Minibinder variants against Listeria 3-demethylubiquinone-9 3-methyltransferase

The target is 3-demethylubiquinone-9 3-methyltransferase from Listeria; the sequence shown may be one domain of it.

Target sequence: MAKLYSYLSYTNAKEALAYYEKVFGATKIVRVPVGEEQAEAFGMEKEHLEDTTIHASFTILGAELFCSDNFKGDLINGNQIWLMLDVNSEDEEAARKADMFFERVQDSGTVDVTMPYVEQFWGGKMGQFVDQYGIGWMLHSQPYSKLEN

Starting binder, a minibinder: SKFLNAILEVTMQILAALDALIKELLPPTDDPEDIEDEAKILQKLQRKIFRRYKRRGVKNEEQLLAAAEEIFPELVEDVEEFAEEQKKKHQ

Predicted starting complex, target first:
């Protein structure tokens, strides 16, 4: 079966990764900048090479994501794709981390909360926000033992 | 330039494929040393990729893709060797 990775594109992924680390609590950040030697070989200007990210990975609430600088023309923000972080609320530590995560992001003042993270009629919690780069996020938690039933 | 963007995009795609392979071969880790080693191996692979582009004198997209295709199996072997070394560190 296939695996899905979110591959996010930014004007400056180095800055985006710093933001996600500070605001989202992102961890396991692996960033590959363009190397100076590589830049010279192909006529790239040496200025800002370390600020150019050719590939990166990072983790939010245990979910692994990829990103890079944009090499595909103009960046276009839309609302067709949202990233949902899904948490088993039966894991007390994961549930606590999810609560703290949403509060941290909300309190940062850097996002547009479109749905507060509160209990829903199906027995879980769900919240939604758009970050400062225009990426839509959903946070969902629910008891996973009920899904197996 | 348009060709420079093509170089960066093809290289990004290769690195993404190799990073996905690393994540398939190794369990997730919180160890700062392991995270640093993953960054180091990916940077090493980037250097090998660009050296191959230079050695082949790539000047257009067709030559770029040919050089990338030529080196890719070697990079997969490097990742597999890296993964085995990391597994031995944690035995």
């Amino acid at each position: 079966m296939a695996k899905l990775y979110s591959y996010l594109s930014y004007t400056n992924a180095k800055e985006a990764l710093a933001y996600y680390e500070k605001v989202f609590g992102a961890t396991k950040i692996v960033r590959v900048p363009v190397g100076e030697e590589q830049a010279e070989a192909f006529g790239m200007e040496k200025e800002h090479l370390e600020d150019t990210t050719i590939h990166a990975s990072f983790t939010i609430l245990g979910a692994e994501l990829f990103c890079s600088d944009n090499f595909k023309g103009d960046l276009i923000n839309g609302n067709q794709i949202w990233l949902m972080l899904d948490v088993n609320s039966e894991d007390e530590e994961a549930a606590r981390k999810a609560d703290m995560f949403f509060e941290r992001v909300q309190d940062s003042g850097t996002v547009d909360v479109t749905m507060p993270y509160v209990e829903q009629f199906w027995g879980g919690k769900m919240g939604q926000f758009v970050d400062q780069y225009g990426i839509g996020w959903m946070l969902h938690s629910q008891p996973y033992s009920k899904l197996e039933n | 330039s348009k060709f420079l963007n093509a170089i960066l995009e093809v290289t990004m795609q290769i690195l993404a494929a190799l990073d996905a392979l690393i994540k398939e071969l190794l369990p997730p880790t919180d160890d700062p040393e392991d995270i640093e080693d993953e960054a180091k191996i990916l940077q090493k692979l980037q250097r090998k990729i660009f050296r191959r582009y230079k050695r082949r004198g790539v000047k257009n997209e067709e030559q770029l893709l040919a050089a990338a295709e030529e080196i890719f199996p070697e990079l997969v072997e490097d990742v597999e060797e890296f993964a085995e070394e990391q597994k031995k560190k944690h035995q």

Structures and binding effects alike are computed here, the latter from a model's own assessment of each interface, and none of them is measured.

1. Entry type: variant. Change: K54S, late in the binder's second helix. Verdict: predicted neutral for binding. Lys54 only grazes the target's Ala41 and Phe42, and Ser54 does the same. A short polar side chain replaces a long charged one at little cost, probably because this position lies at the margin of the contact. The substitution is not carried forward, and the starting binder remains the best design so far.

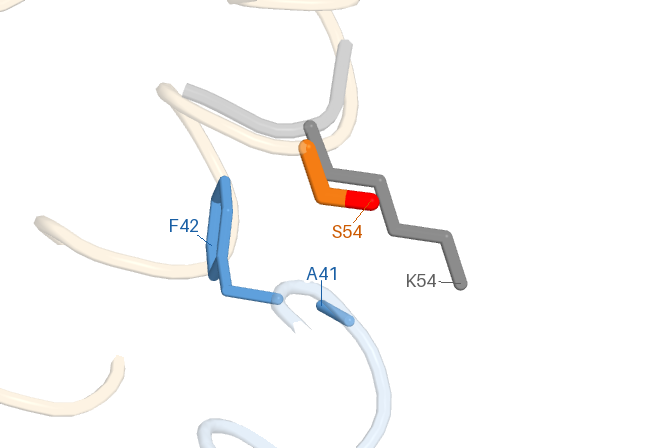
Close-up of K54S with the target's Ala41 and Phe42; the old side chain is gray, the new one orange and the target's residues blue. Only one of the repeated predictions is pictured each time, with dashes for its possible hydrogen bonds; the description keeps to bonds found in a majority of the models.

2. Versus the best design so far, the D19H + A39Q variant is probably the stronger binder, and it becomes the new best. Position 19 is in the binder's first helix, position 39 in its second. Asp19 already hydrogen-bonds to the target's His55 and lies against His55 and Phe66; His19 keeps all of this. Ala39 only brushes Val30, whereas Gln39 rests on Val30 and Arg31 and its side chain hydrogen-bonds to the backbone of Arg31. Nearby, the binder's Lys23 exchanges a hydrogen bond to Ser57 for a salt bridge with Glu64. The longer, polar Gln39 is a plausible contributor, but the two substitutions arrive together and their shares are unknown.

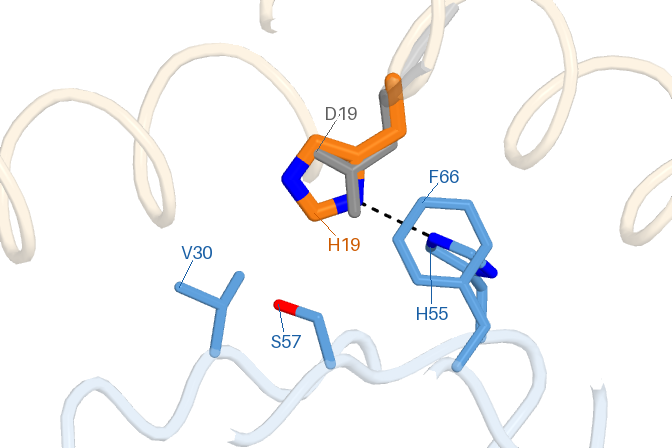
Close-up of D19H with the target's Val30, His55, Ser57 and Phe66.

3. As a result of R51P, predicted affinity decreases, so the substitution is dropped. Position 51 is in the second helix, and neither Arg51 nor Pro51 has a steady contact with the target. Elsewhere, the binder's Val58 loses its contact with Phe42, while Ala20 gains one with Tyr5. Proline fits poorly inside a helix, so the likelier problem is strain within the binder rather than a lost contact.

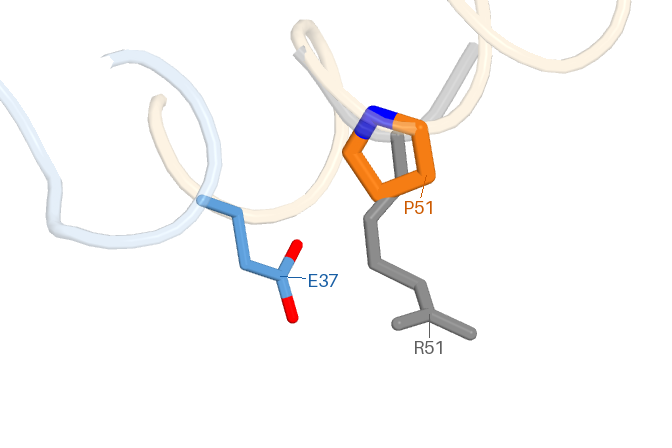
Close-up of R51P with the target's Glu37.

4. With A16L + E38K, the association of this binder with the target seems, by prediction, to deteriorate. The best design so far stays in place. In the first helix, Ala16 touches Tyr7, His55 and Phe66 lightly, and the larger Leu16 presses on all three. In the second, Glu38 rests on Val30 but sits near the target's Glu64, which has the same charge; Lys38 only skims both residues. Val58 also loses Phe42. More greasy contact and a removed charge clash would be expected to help, so the contacts do not explain this result, nor do they show which substitution is responsible.

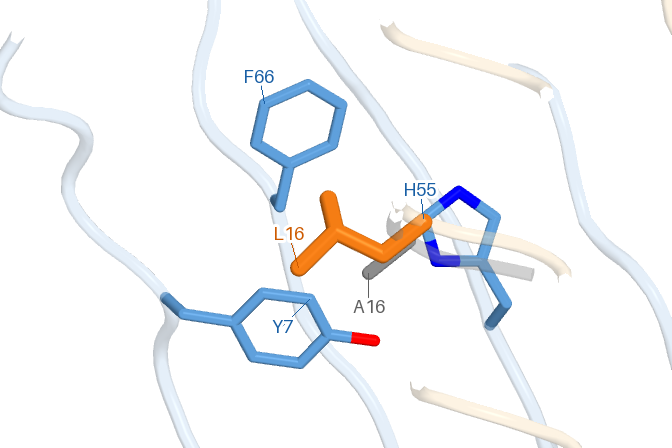
Close-up of A16L with the target's Tyr7, His55 and Phe66.

5. All told, the D30E variant is predicted to bind the target no differently, and it is not carried forward. Position 30 is in the loop between the binder's first two helices. Asp30 lies against the target's Lys28 and forms a salt bridge with it. Glu30 keeps the salt bridge, though it rests less closely on Lys28. Retaining the negative charge is probably what keeps the prediction level.

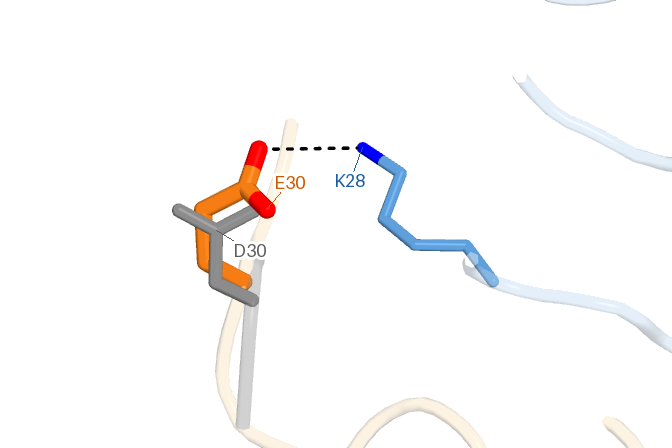
Close-up of D30E with the target's Lys28.

6. Incorporating L8V + E38V is predicted to reduce affinity by a large margin, and the best design so far is unchanged. Val8, in the first helix, still touches Ile54 and Phe71 as Leu8 does. Val38 still touches Val30 and no longer places a negative charge near Glu64. The losses are elsewhere: the binder's Gln46 gives up its hydrogen bond to Gln38 and its contact with Ile54, and Phe50 also leaves Ile54. The smaller Val8 may fill the greasy patch less well, but this pair cannot separate that from the effect of E38V.

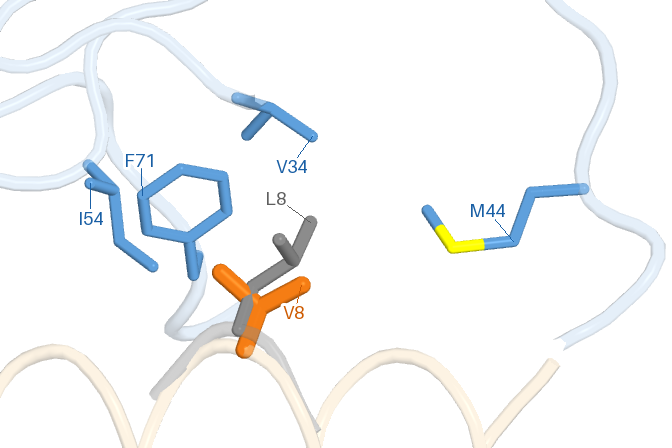
Close-up of L8V with the target's Val34, Met44, Ile54 and Phe71.

7. Entry type: variant. Change: D30F, in the loop. Verdict: predicted destabilizing for binding; not carried forward. Phe30 still lies against the target's Lys28, as Asp30 does, but it has no charge with which to form the salt bridge. The binder's Glu38 also moves away from Glu64, which should ease a repulsion. The lost charge pairing at Lys28 is the likeliest reason for the decline.

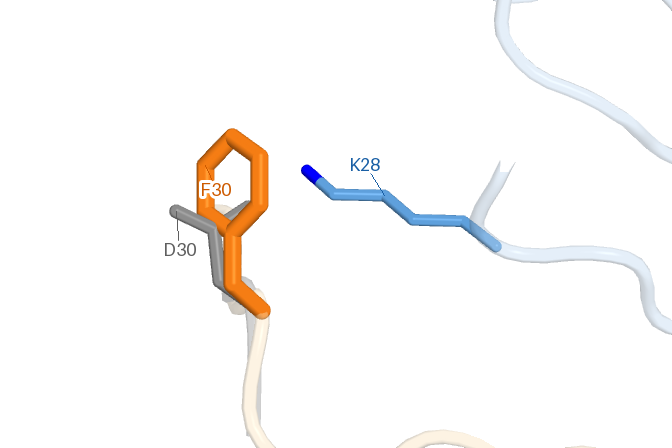
Close-up of D30F with the target's Lys28.

8. Versus the best design so far, the D30I + R51F variant is probably the weaker binder, and it is set aside. Ile30 has no steady contact with the target, so both the salt bridge to Lys28 and the packing against it disappear. Position 51 has no steady target contact before or after. The binder's Gln46 gains a side-chain hydrogen bond to the backbone of Gly35. Losing the negative charge at position 30 is a reasonable explanation, in line with D30F, but R51F may also contribute.

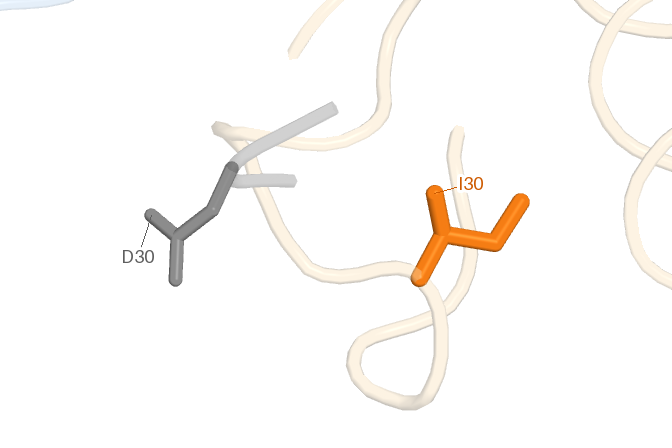
Close-up of D30I with the old binder laid onto the new pose; no target residue is close enough to be drawn.

9. As a result of K23F, predicted affinity decreases, and Lys23 stays. This residue, toward the end of the first helix, rests on the target's Glu64 and forms a salt bridge with it. Phe23 gains contact with Tyr5 and Phe66 and still touches Glu64, but it cannot pair with that negative charge. The added aromatic contact apparently does not make up for the missing salt bridge.

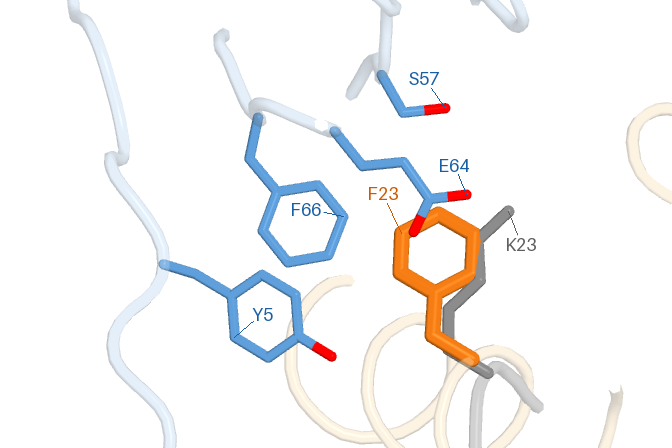
Close-up of K23F with the target's Tyr5, Ser57, Glu64 and Phe66.

10. With L15H + H19M, the association of this binder with the target seems, by prediction, to deteriorate greatly. Neither substitution is kept. Both positions are in the first helix. Leu15 lies against Ile54 and His55; His15 holds on to His55 and reaches Val32 but leaves Ile54. Met19 still touches His55 and Phe66 but loses the hydrogen bond to His55. Further away, Glu38 comes off Val30 and Gln46 comes off Ile54. The pair puts a polar group where a greasy one sat and a greasy one where a polar one sat, which may suit neither spot, though their effects cannot be separated.

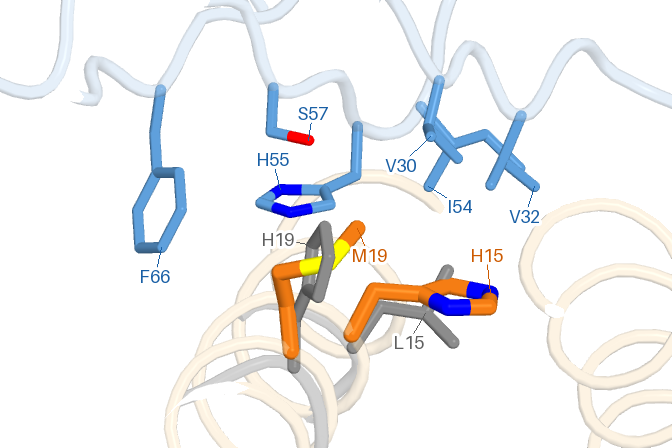
Close-up of L15H and H19M with the target's Val30, Val32, Ile54, His55, Ser57 and Phe66.

11. All told, the D30A + E38D variant is predicted to bind the target more weakly, and the best design so far stands. Ala30 merely grazes Lys28 and has no salt bridge. Asp38 has no steady contact, where Glu38 rests on Val30. The binder's Leu8 and Gln46 both leave Ile54, and Gln46 loses its hydrogen bond to Gln38; Arg47 gains a contact with Gln38. Both new side chains are shorter and probably reach the target less well, but neither can be singled out.

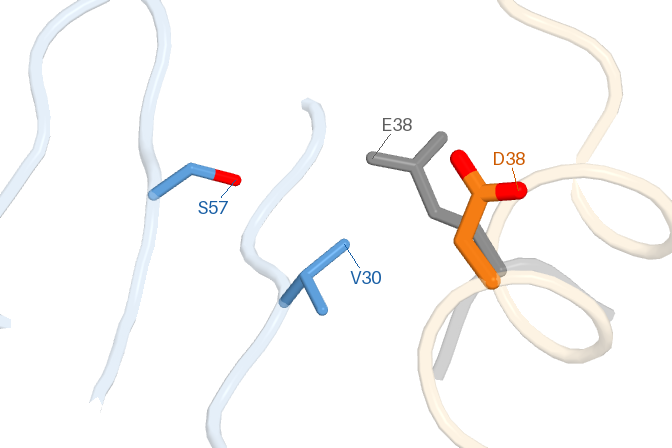
Close-up of E38D with the target's Val30 and Ser57.

12. Incorporating K54R is predicted not to alter affinity, and the substitution is not carried forward. Arg54 settles on the target's Ala41, where Lys54 only grazes Ala41 and Phe42. The positive charge is unchanged. Since K54S is also predicted neutral, the simplest inference is that this marginal position tolerates quite different side chains.

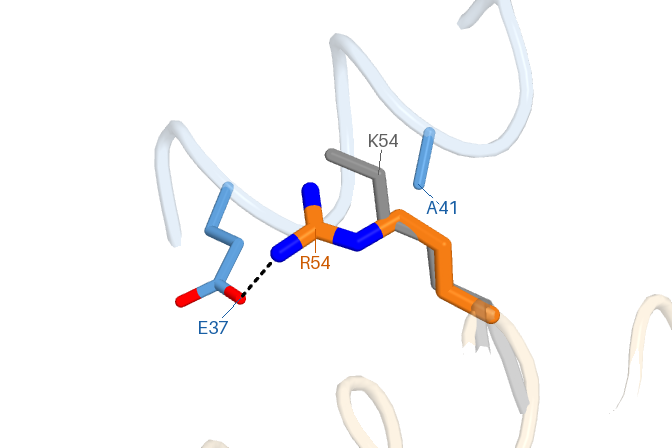
Close-up of K54R with the target's Glu37 and Ala41.

13. Entry type: variant. Change: K23Y + Q39I. Verdict: predicted destabilizing for binding; the best design so far is retained. Tyr23 touches Tyr5, Glu64 and Phe66 and hydrogen-bonds to Ser57, but the salt bridge to Glu64 is gone. Ile39 stays on Val30 but loses both its contact with Arg31 and the hydrogen bond to that residue's backbone. Lost polar pairing at both positions is a likely cause, with the division between them unresolved.

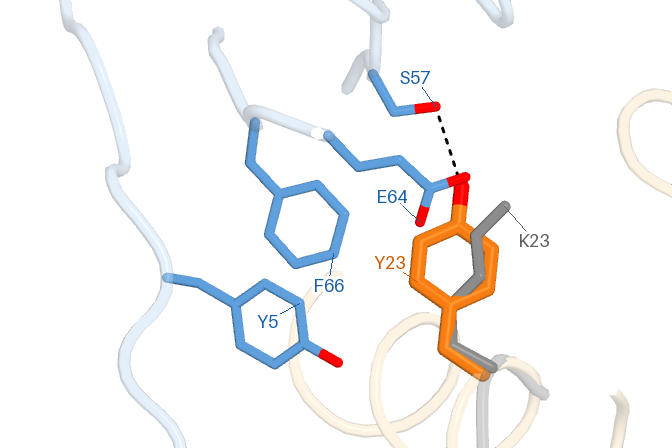
Close-up of K23Y with the target's Tyr5, Ser57, Glu64 and Phe66.

14. Versus the best design so far, the Q43I + Y53F variant is probably an equally good binder, and it is not carried forward. Both positions are in the second helix. Gln43 lightly touches Arg31 and Pro33, while the greasy Ile43 rests on Val32. Phe53 lies against the target's Phe42 just as Tyr53 does. Keeping an aromatic ring there probably matters more than the hydroxyl, which has no hydrogen bond to the target in the model.

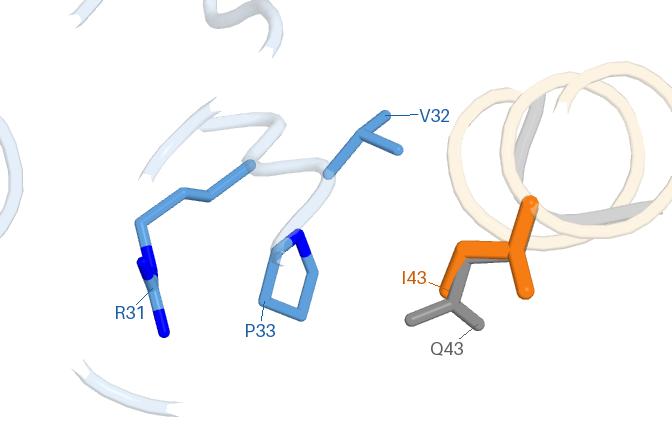
Close-up of Q43I with the target's Arg31, Val32 and Pro33.

15. As a result of M12R + Q43I, predicted affinity increases, and this variant becomes the best design so far. Met12, in the first helix, lies against Tyr7 and Ile54. Arg12 keeps both and extends to Ser68 and Phe71, despite coming near Lys72, which has the same charge. Ile43 again rests on Val32. Arginine's greater length plausibly explains the wider contact. Q43I is predicted neutral alongside Y53F, which hints that M12R matters more here, but no variant tests M12R alone.

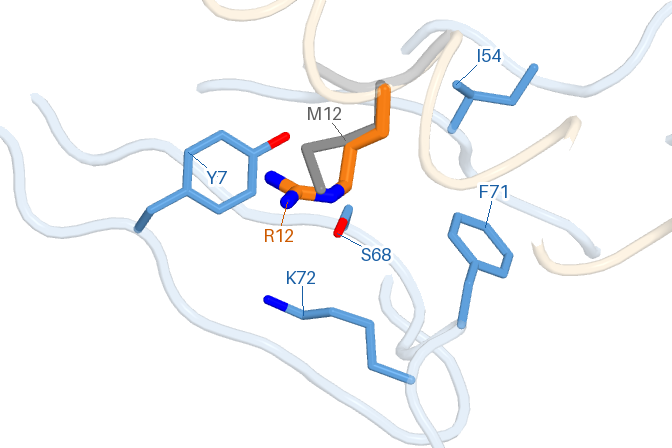
Close-up of M12R with the target's Tyr7, Ile54, Ser68, Phe71 and Lys72.

16. With E9Q + Q46R, the association of this binder with the target seems, by prediction, to deteriorate, and both substitutions are dropped. In the first helix, Glu9 forms a salt bridge with Lys72; Gln9 loses it and touches Phe71 instead. In the second, Arg46 keeps Gln46's contacts with Val32 and Ile54 and its hydrogen bond to the backbone of Pro33, but exchanges the hydrogen bond to Gln38 for a salt bridge with Glu37. Ala16 also leaves Tyr7, and Ile43 leaves Val32. The lost charge pairing at Lys72 may weigh most, though the contacts point both ways.

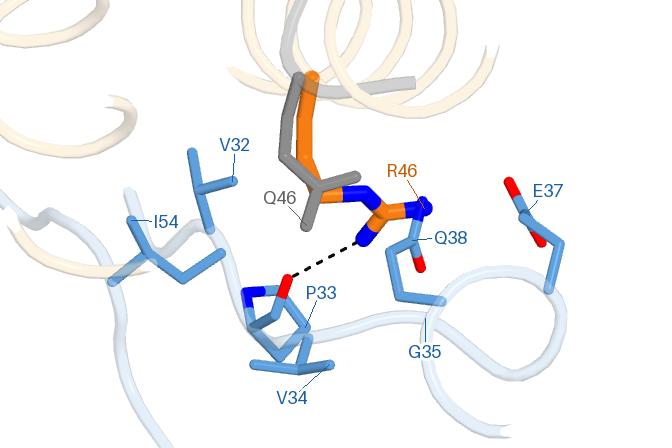
Close-up of Q46R with the target's Val32, Pro33, Val34, Gly35, Glu37, Gln38 and Ile54.

17. All told, the Q46S variant is predicted to bind the target more strongly, and it becomes the best design so far. Ser46 gives up Gln46's contacts with Val32 and Ile54 and the hydrogen bond to the backbone of Pro33. It keeps a side-chain hydrogen bond to Gln38 and adds one from its own backbone to the same residue. The binder's Leu15 now reaches Val32. The small side chain may allow a closer fit, but the contact changes alone do not settle why this is better.

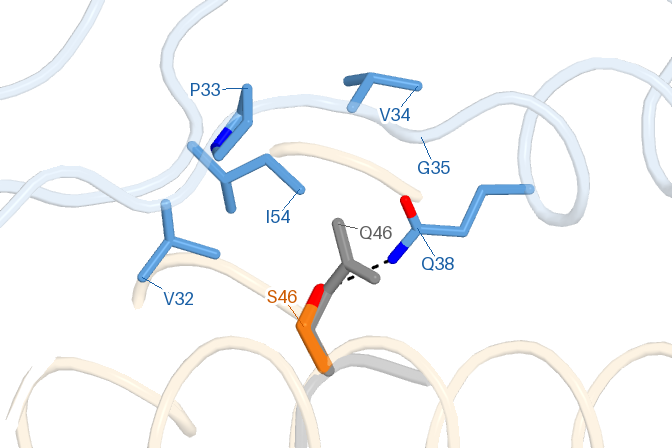
Close-up of Q46S with the target's Val32, Pro33, Val34, Gly35, Gln38 and Ile54.

18. Incorporating L4F + F50V is predicted to reduce affinity, so the best design so far is kept. Phe4, near the start of the first helix, touches Phe42 as well as the Met44 that Leu4 already meets. Phe50, in the second helix, lies against Gln38, Phe42 and Ile54, and Val50 keeps only Gln38. Ile43 also leaves Pro33, and Ser46 loses its backbone hydrogen bond. The smaller, non-aromatic Val50 is the likelier weakness, but the pair does not prove it.

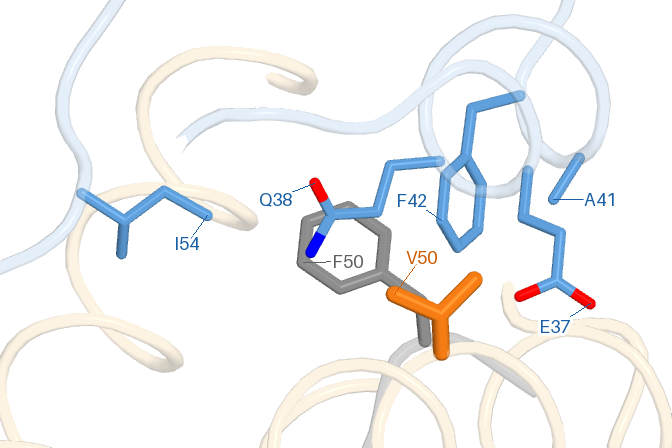
Close-up of F50V with the target's Glu37, Gln38, Ala41, Phe42 and Ile54.

19. Entry type: variant. Change: L8I, in the first helix. Verdict: predicted strongly destabilizing for binding; Leu8 stays. Ile8 still touches Phe71 but loses Ile54. Around it, Arg12 leaves Phe71, Leu15 leaves Val32 and Asp30 no longer rests on Lys28. Leucine and isoleucine are equally greasy and similar in size, so the difference probably lies in side-chain shape.

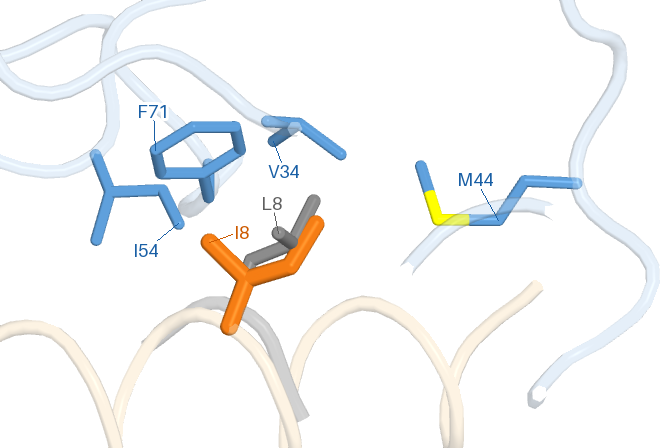
Close-up of L8I with the target's Val34, Met44, Ile54 and Phe71.

The best design overall is the Q46S variant, which carries D19H, A39Q, M12R, Q43I and Q46S. It is predicted to bind far more strongly than the starting binder.

Final binder: SKFLNAILEVTRQILAALHALIKELLPPTDDPEDIEDEQKILIKLSRKIFRRYKRRGVKNEEQLLAAAEEIFPELVEDVEEFAEEQKKKHQ

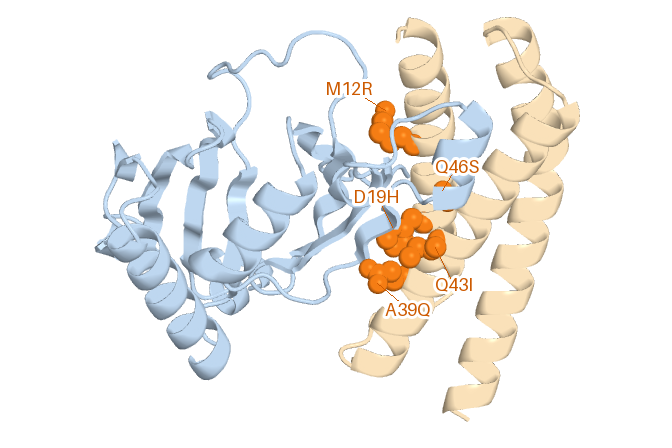
The whole final complex, with the target pale blue, the binder pale orange and the side chains that differ from the start shown as orange spheres.

What this target wants from a binder

The predictions favor two helices that place greasy side chains on the target's nonpolar patches and charged or polar ones at the edges. In the first helix, Leu8 matters most clearly: isoleucine alone is predicted far worse, and valine fares as badly in company with E38V. Leu15 covers Val32, Ile54 and His55, and a greasy residue looks preferable there, although its only replacement is tested together with H19M. In the second helix, Phe50 and Tyr53 cover Phe42. An aromatic residue seems to suit both, and phenylalanine appears acceptable at 53.

Charge should match the target's. Position 30 favors a negative side chain facing Lys28: glutamate is tolerated, while phenylalanine is predicted worse, as are isoleucine and alanine in paired variants. Position 23 favors lysine facing Glu64, since aromatic replacements add contacts but lose the salt bridge. Glu9 probably plays a similar part at Lys72, with less certainty.

Polar reach also appears useful. Gln39 can bond to the backbone of Arg31, His19 to His55, and Arg12 can span Tyr7, Ile54, Ser68 and Phe71, though each of these enters alongside another substitution. At position 46 the small Ser is favored over Gln. Position 54 is permissive.

The predictions advise against proline at position 51, against trading a salt bridge for bulk, and against judging a substitution by its number of contacts. Position 38 remains open: Glu38 sits near the like-charged Glu64, yet every variant that replaces it is predicted worse, always with a second substitution present.